# Substitutions in a minibinder against a TPM domain-containing protein

The target was a TPM domain-containing protein from Pseudomonadota.

Target sequence: MAQIWGRLRRFLAHRWIDVGDAHKALPRAALERLERRISASEQRHTGEVCICVEAALPTSYLLRDATPRERAVAMFGKLRVWDTEHNNGVLIYLLLAEHAIELVADRGLNRHVDAPHWQAVVAQLGQVLRRGSVEDGLTTALEEVSAVLVMHFPQAQGTPRTNSLPDHIELR

Starting minibinder sequence: SSAHHRKVDKQEEEGTREVEARKVEIRAAAERIKKALGLKSEADLRALQELVEAAMEAVEDTFLVNLMLKEGAEPPSINWN

Folding the sequences together gives this model.
């Protein structure tokens, strides 16, 4: 019975939010600024950074009581963030309905960056988000992720990029 | 394309037949339910369609999550909210 009330509360939280709220959090100008930041940083490293801001979990996740982490891993797959030459893709996933933050880093990064470091990035993102600006939070997280990528996967001068993702930011 | 890309694509292809077979079973079950309950109203048919879509998404996403984990992309260490 206690589990049923928790699941109903979760359903209600997701019922009151939709993709329009994601677009309010990241208007077109903010999206364009973030896209330019991602593209600029990719000139300095060989990895890929993708951002997904989702208003609410799909109904199927709510019915099986699945977690935002499971959704972030699924989105990592769907957005083909795994499709990099050096296994150095990163997804930053926000779920607005639950104020959940997930960061999914591929295997190539795991050799260089441990869990406490990623936890610190997510914690800082959360602190900035609590102050109110989704764009400022994502900008901060992007800068920290990009610094890691530049440190461990620098772009060699004169080397063309490979395995570039077509879209860096997904709103749902 | 990279060797990693081709490896994941190959395993995705092997699993795709199984996922598609499960989706066929879900649609067949939905048709049996529709007939058994005599569902005709627009609201009832829409509700059934939403359940079918949710079931298909669960099958697809569960497969995809397992594929990401199986490829040795361990869930990254960051996973809280």
């Amino acid at each position: 019975m206690a589990q049923i009330w928790g699941r109903l509360r979760r359903f209600l939280a997701h019922r009151w939010i939709d993709v329009g709220d994601a677009h309010k959090a990241l208007p077109r100008a903010a999206l364009e600024r973030l896209e330019r930041r991602i593209s600029a940083s990719e000139q300095r490293h060989t990895g890929e950074v993708c951002i997904c801001v989702e208003a609410a979990l799909p109904t199927s996740y709510l019915l099986r009581d699945a977690t935002p982490r499971e959704r972030a891993v699924a989105m990592f797959g769907k957005l083909r963030v795994w499709d990099t030459e050096h296994n150095n893709g990163v997804l930053i996933y926000l779920l607005l309905a639950e104020h959940a933050i997930e960061l999914v880093a591929d295997r190539g990064l795991n050799r260089h960056v441990d869990a406490p470091h990623w936890q610190a990035v997510v914690a800082q993102l959360g602190q900035v988000l609590r102050r109110g600006s989704v764009e400022d939070g994502l900008t901060t997280a992007l800068e920290e992720v990009s610094a890691v990528l530049v440190m461990h996967f620098p772009q060699a001068q004169g080397t063309p990029r490979t395995n570039s993702l077509p879209d860096h930011i997904e709103l749902r | 394309s990279s060797a990693h890309h081709r490896k994941v694509d190959k395993q995705e292809e092997e699993g795709t037949r199984e996922v598609e077979a499960r989706k066929v079973e879900i649609r067949a079950a939905a048709e049996r339910i529709k007939k058994a309950l005599g569902l005709k109203s627009e609201a009832d048919l829409r509700a059934l369609q939403e359940l079918v879509e949710a079931a298909m998404e669960a099958v697809e996403d569960t497969f995809l999550v397992n594929l990401m984990l199986k490829e040795g992309a361990e869930p990254p260490s960051i996973n809280w909210n």

All structures and binding effects described here were computed, and would need to be confirmed by experiment.

## Round 1: L64Q

L64Q replaced a leucine in helix 2 of the binder that lay against target Ala74, Gly77 and Lys78. The substitution was predicted to strongly disfavor complex formation, and the starting design remained the current lead. The variant could not be placed reliably on the target. Alanine, glycine and the aliphatic stem of lysine offer a largely nonpolar surface, which probably suited leucine much better than a polar amide.

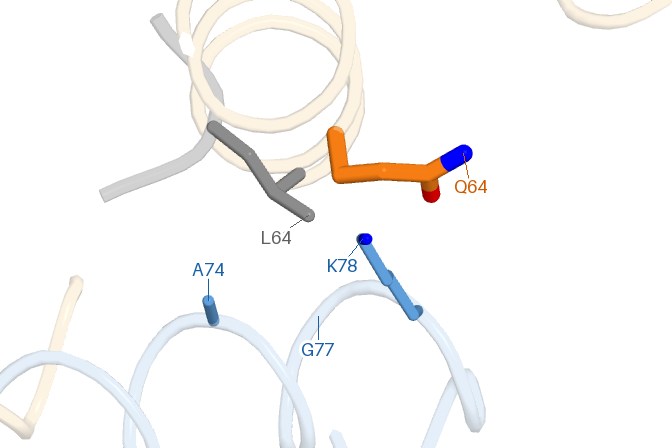
L64Q, with the old side chain in gray, the new one in orange, and target Ala74, Gly77 and Lys78 in blue. Dashes in these pictures mark polar contacts in a single prediction; a bond that most other predictions lack is treated as absent in the text.

## Round 2: E57N

E57N shortened and neutralized a helix 2 glutamate that touched target Pro58 and hydrogen-bonded to target Ser60. With this substitution in the binder, predicted affinity fell, and the current lead was retained. No dependable model of the complex emerged, so there were no new contacts from which to explain the loss.

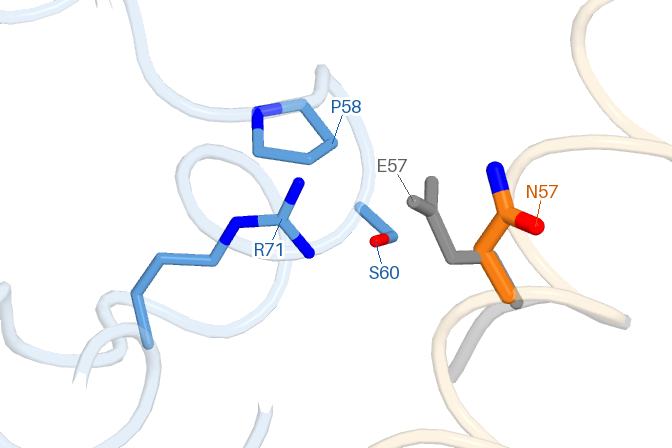
E57N beside target Pro58, Ser60 and Arg71.

## Round 3: H4R/E57D/N79T

H4R/E57D/N79T altered three parts of the binder. His4 in helix 1 had hydrogen-bonded to target Asn87, Arg107 and the Trp82 backbone, Glu57 had met target Pro58 and Ser60, and Asn79 in the strand had no stable partner. The combination was of interest because it hardly moved predicted binding. It was not carried forward.

Binder Arg4 bonded to target Asn87 and formed a salt bridge with Asp106, but sat near the like charge of Arg107. Binder Asp57 only grazed target Ser60, while binder Thr79 rested on target His99. Gains and losses may have cancelled, or each may have been small.

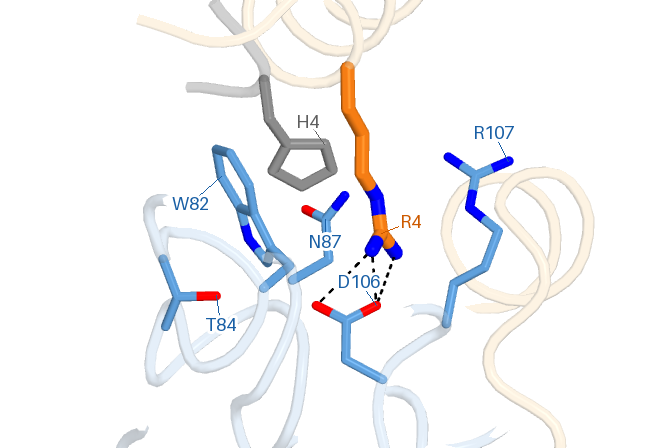
H4R among target Trp82, Asn87, Asp106 and Arg107.

## Round 4: V8W

V8W enlarged a helix 1 valine that rested on target Trp82. The binder was predicted to hold the target about as tightly as before, and valine was kept. Despite its size, the new indole made only marginal contact with target Trp82, suggesting that the extra bulk found no useful surface to cover.

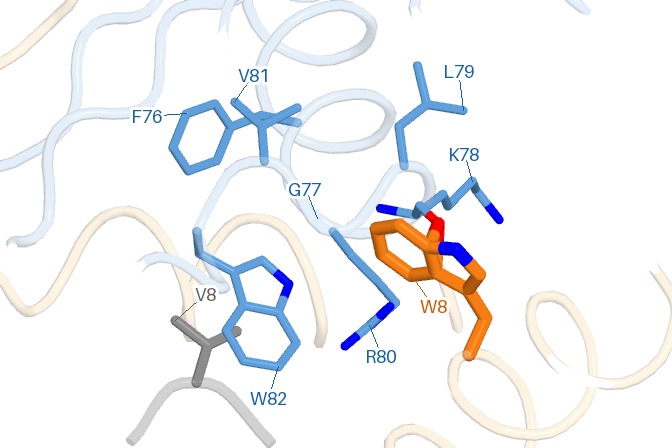
V8W near target residues Phe76 to Trp82, with the old binder superposed on the new pose.

## Round 5: H4T

H4T removed the helix 1 imidazole that bonded to target Asn87, Arg107 and the Trp82 backbone. In the prediction, complex formation was essentially unaffected, and the current lead stood. Binder Thr4 scarcely reached target Asn87 and Arg107. The histidine's hydrogen bonds therefore probably added little, as is common where water can satisfy the same groups.

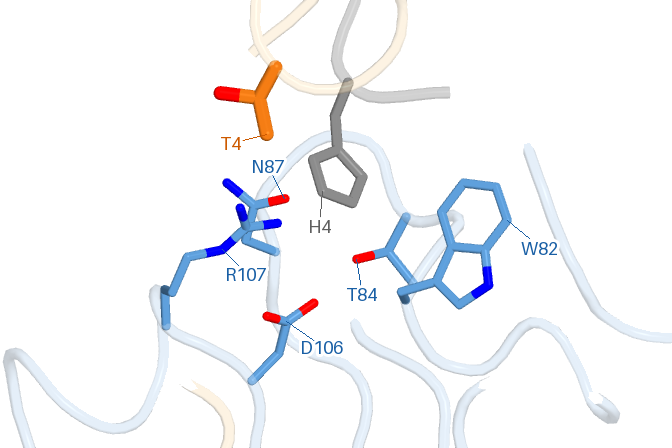
H4T with target Trp82, Asn87, Asp106 and Arg107.

## Round 6: E12F

E12F placed an aromatic ring in helix 1, where the binder's glutamate had made no lasting target contact. On its introduction, computed affinity rose, and the variant became the current lead.

Binder Phe12 packed against target Trp82, as did binder Asp9, although binder Glu57 lost its hydrogen bond to target Ser60. The gain plausibly came from covering more of the target's indole with a nonpolar ring, extending a patch already formed by binder Val8 and Met68.

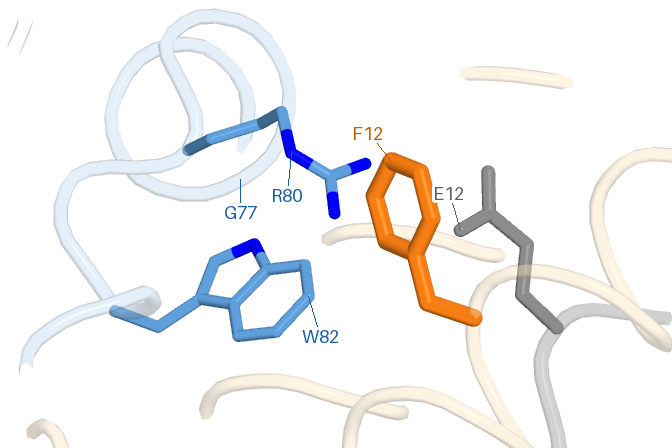
E12F next to target Gly77, Arg80 and Trp82.

## Round 7: P76V

P76V replaced a proline in the binder's strand that lay against target Trp118 and Gln119. The substitution merited attention because it greatly improved predicted binding, and it joined E12F in the current lead.

Binder Val76 kept both contacts and added a main-chain hydrogen bond with target Leu103. Nearby, binder Glu74 paired with the backbone of target Ala105 and touched Asn110. Binder Pro75 lost a bond to target Arg69 and contact with Val104, and binder Ser77 no longer packed against target Glu102. Proline lacks an amide hydrogen, whereas valine supplies one and favors an extended backbone, so better pairing with the target's strand was the likely cause.

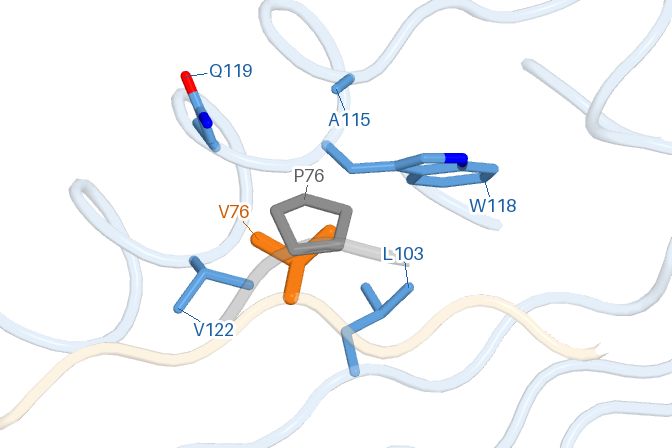
P76V with target Leu103, Trp118, Gln119 and Val122.

## Round 8: N81S

N81S shortened the binder's C-terminal residue, which had touched and hydrogen-bonded to target His99. The modelled binder held the target just as tightly, and the substitution was not adopted. Binder Ser81 only brushed target His99 and Arg130. A polar contact at a potentially mobile chain end was probably worth little.

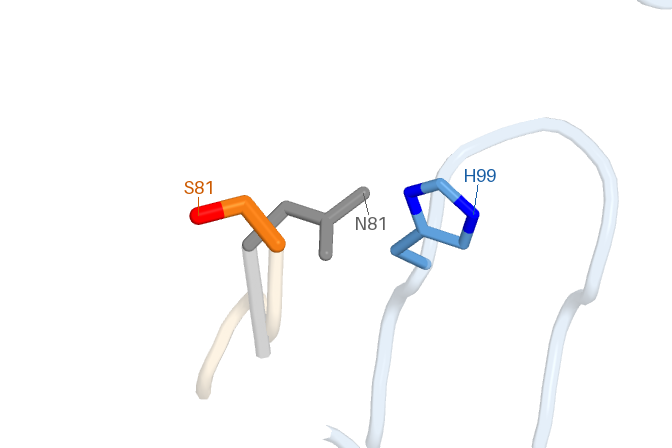
N81S beside target His99.

## Round 9: V76L

V76L lengthened the strand residue that paired with target Leu103 and contacted Trp118 and Gln119. It was predicted to disfavor complex formation, so valine stayed in the current lead.

Binder Leu76 preserved the backbone bond and the contact with target Trp118 but lost Gln119. Elsewhere, a salt bridge formed between binder Glu50 and target Arg15, and one between binder Glu13 and target Arg80 disappeared. Since the backbone bond survived, side-chain shape probably mattered too, with β-branched valine better suited to the strand and the adjoining target helix.

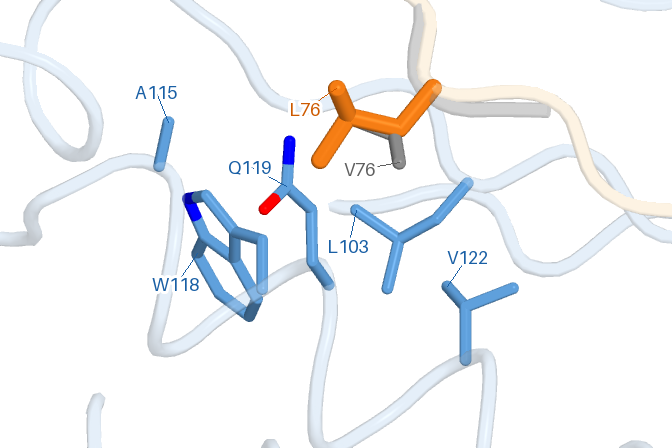
V76L with target Leu103, Trp118, Gln119 and Val122.

## Round 10: W80M

W80M replaced a tryptophan just beyond the binder's strand. That residue had nestled among target Leu96, His99, Ala100, Ile101, Gly126, Leu129 and Arg130 and paired with the His99 backbone. With methionine in its place, predicted affinity dropped, and tryptophan was retained.

Binder Met80 reached only target Ile101 and Gly126. Binder Asn79 lost its bonds to the backbone of target Glu98 and His99, and binder Ile78 lost contact with target Ile101, although binder Ser77 regained packing against target Glu102. The broad, rigid indole apparently filled a pocket and steadied the end of the strand in a way that a slender, flexible chain could not.

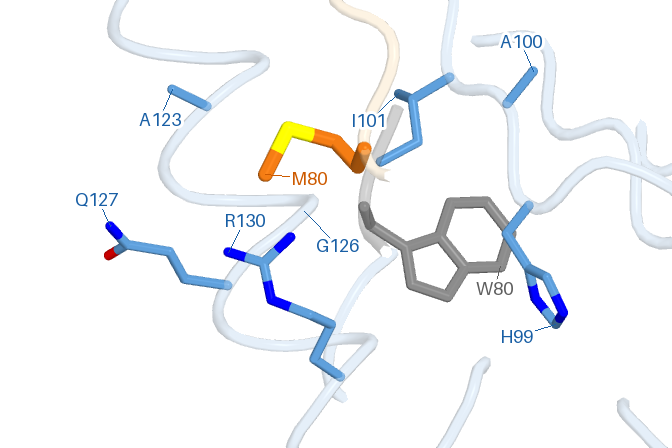
W80M among target His99, Ala100, Ile101, Gly126 and Arg130.

## Round 11: D9K

D9K reversed the charge of a helix 1 aspartate that formed a salt bridge with target Arg80 and touched Trp82. The substitution was notable because it improved predicted binding, and it entered the current lead.

Binder Lys9 still touched target Trp82 but brought a positive charge close to Arg80. The salt bridge from binder Glu13 to target Arg80 was also lost, as was the contact of binder Leu64 with target Ala74. These contacts did not explain the gain. Lysine's greater helix propensity may have contributed.

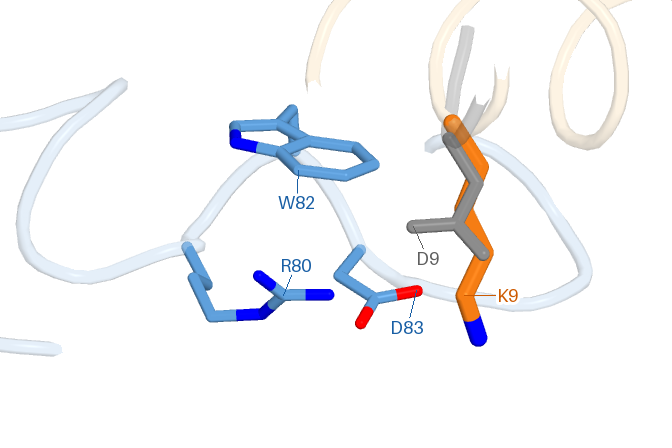
D9K near target Arg80, Trp82 and Asp83.

## Round 12: E57Q

E57Q neutralized binder Glu57, which in the current lead touched target Pro58 and formed a salt bridge with target Arg71. The binder was expected to bind about as tightly as before, and the lead was unchanged. Binder Gln57 lay against target Pro58 and Ser60, and binder Leu64 recovered contact with target Ala74. The salt bridge appeared dispensable, or was offset by this packing.

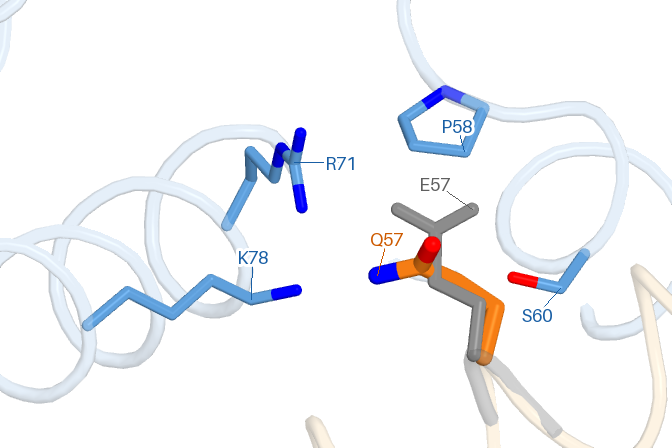
E57Q with target Pro58, Ser60, Arg71 and Lys78.

## Round 13: H4R/A54R/V65K

H4R/A54R/V65K introduced three basic side chains. Binder His4 had bonded to target Asn87 and Arg107. In binder helix 2, Ala54 had touched target Ser60, and Val65 had covered target Glu70, Val73 and Ala74. Together the substitutions were computed to disfavor complex formation, and none was kept.

Binder Arg4 lay against the like-charged target Arg107, and binder Arg54 met target Thr59. Binder Lys65 formed a salt bridge with target Glu70 and kept Val73 but lost Ala74. Added contacts from binder Phe12, Leu64 and Glu71 did not compensate. Poorer nonpolar packing at binder position 65 was one possible cause, but no substitution could be singled out.

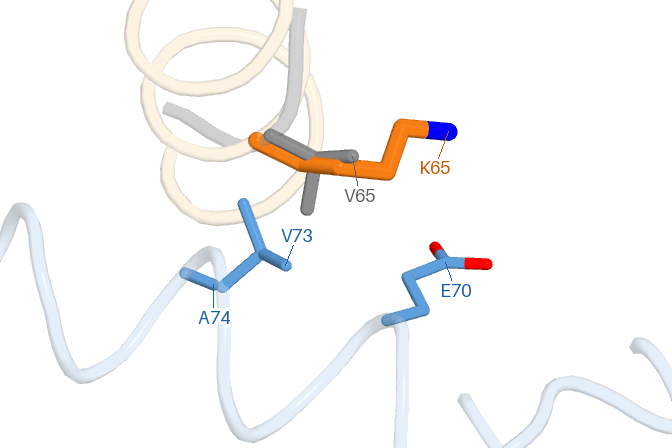
V65K beside target Glu70, Val73 and Ala74.

## Round 14: H4W/E74I/N79T

H4W/E74I/N79T replaced three hydrogen-bonding side chains. Binder His4 had bonded to target Asn87 and Arg107. In the binder's strand, Glu74 had bonded to target Asn110 and paired with Ala105, and Asn79 had bonded to the backbone of target Glu98 and His99. The set was informative because it impaired predicted binding, and it was discarded.

Binder Trp4 and Ile74 touched the same neighbors without side-chain hydrogen bonds, although the pairing with target Ala105 persisted. Binder Thr79 only skimmed target His99 to Ile101. Binder Glu60 lost a salt bridge to target Lys78 and binder Ile78 lost packing against target Ile101, while binder Phe12 reached target Arg80. The accumulated loss of polar contacts may have been responsible, with each substitution's share unresolved.

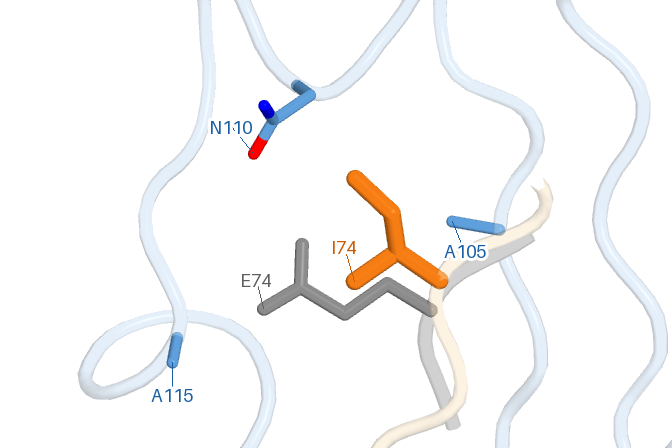
E74I with target Ala105, Asn110 and Ala115.

## Round 15: F12W

F12W enlarged the helix 1 ring that lay against target Trp82. Predicted binding was about as tight as before, and phenylalanine was retained. Binder Trp12 contacted target Arg80 as well as Trp82, suggesting that the smaller ring already captured most of the available benefit.

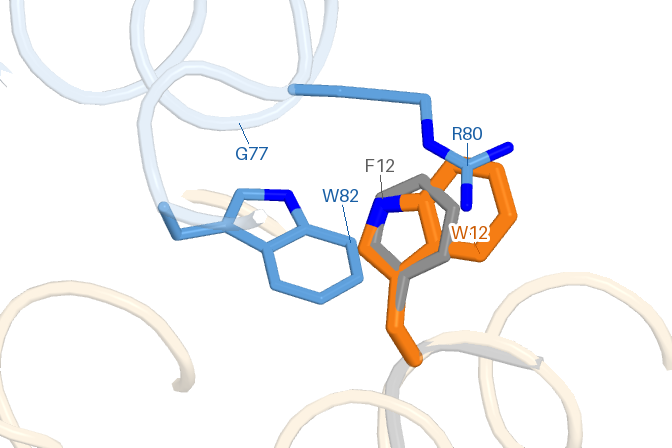
F12W next to target Gly77, Arg80 and Trp82.

## Round 16: E57N/E71N/I78V

E57N/E71N/I78V removed two negative charges from helix 2 and trimmed a strand residue. Binder Glu57 had engaged target Pro58 and Arg71, and binder Glu71 had grazed target Arg107. Binder Ile78 had paired with target Ile101 and packed against it, Val122 and Ala123. The combination was predicted to favor complex formation, and all three substitutions passed into the current lead.

Binder Asn57 touched target Pro58 and hydrogen-bonded to Ser60, while binder Asn71 stayed at the fringe of target Asp106 and Arg107. Binder Val78 kept the backbone pairing and the contact with target Val122. Binder Phe12 and Leu64 gained packing against target Arg80 and Ala74, respectively, and binder Asn81 bonded to target His99. Credit could not be assigned individually. E57N alone had been unfavorable in round 2, so either its effect depended on the surrounding sequence or its companions outweighed it.

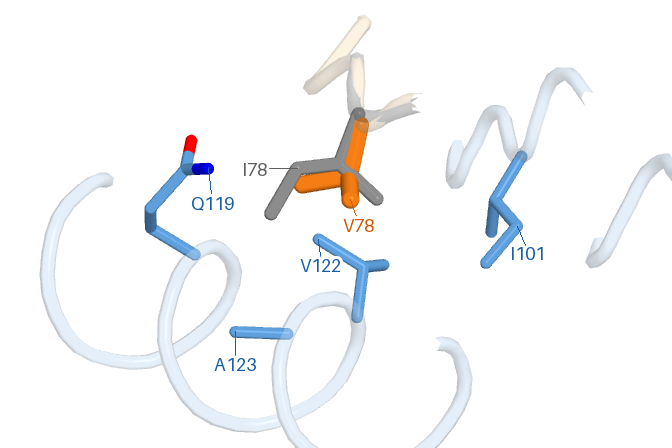
I78V among target Ile101, Gln119, Val122 and Ala123.

## Round 17: L69G

L69G removed a side chain near the end of binder helix 2 that rested on target Val73. With glycine in the binder, computed affinity held, and the current lead was kept.

Binder Gly69 hardly reached target Val73, and nearby contacts rearranged. The backbones of binder Asn71 and Pro75 gained bonds to target Arg107 and Arg69, respectively, whereas those of binder Gly72 and Glu74 lost bonds to target Asn110 and Ala105. The leucine contact was probably peripheral, with the other changes roughly balancing.

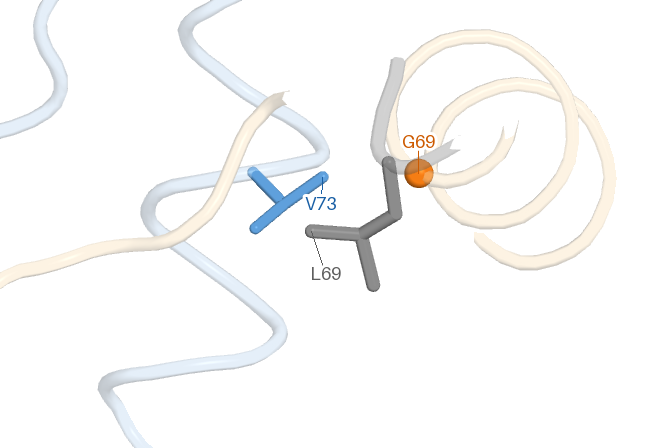
L69G beside target Val73.

## Round 18: S1N

S1N changed the binder's N-terminal serine, which had hydrogen-bonded to the backbone of target Glu85 and, through its own backbone, to target Asn87. The substitution was predicted to leave binding just as tight and was not adopted. Binder Asn1 made only glancing contact with both residues, and binder Trp80 lost a backbone bond to target Arg130. As at the other terminus, these hydrogen bonds seemed to contribute little.

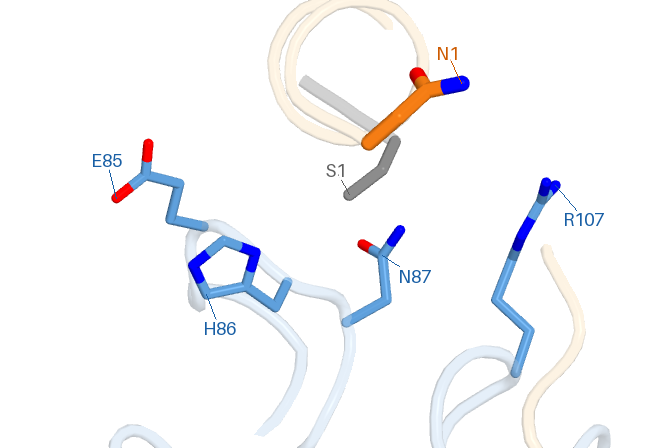
S1N near target Glu85, His86, Asn87 and Arg107.

## The final design: D9K/E12F/E57N/E71N/P76V/I78V

Best-ranked sequence: SSAHHRKVKKQFEEGTREVEARKVEIRAAAERIKKALGLKSEADLRALQELVEAAMNAVEDTFLVNLMLKNGAEPVSVNWN

The lead from round 16 was the best design overall. It was predicted to bind far better than the starting design, and its interface was modelled with confidence.

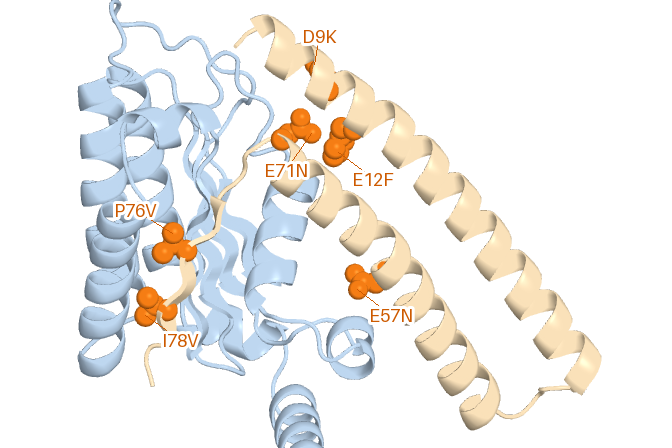
The final complex, with the target in pale blue, the binder in pale orange, and side chains that differ from the start as orange spheres.

## What the predictions favored for this target

The predictions favored a binder strand that paired with the backbone of target His99, Ile101, Leu103 and Ala105. Binder position 76 did best with an amide hydrogen and a compact side chain, valine ranking above leucine and far above proline. Binder position 78 accommodated valine or isoleucine against target Val122, and position 80 preferred tryptophan to methionine in the pocket around target Ile101 and Gly126.

On the binder's helices, the predictions favored leucine at position 64 against target Ala74, Gly77 and Lys78, and an aromatic ring at position 12 against target Trp82. Lysine ranked above aspartate at binder position 9, despite the nearby target Arg80. Binder Asp61, bridging target Arg71 and Lys78, and the nonpolar binder Val65 and Met68 also sat within the interface, although none was varied alone.

Binder positions 1, 4, 8, 69 and 81 tolerated the single substitutions tried without predicted gain, and position 57 gave mixed results. The changes to avoid were a polar amide at binder position 64, proline or leucine at 76, and loss of the indole at 80. The predictions also disfavored adding basic residues together at binder positions 4, 54 and 65, or removing the side-chain hydrogen bonds of positions 4, 74 and 79 at once.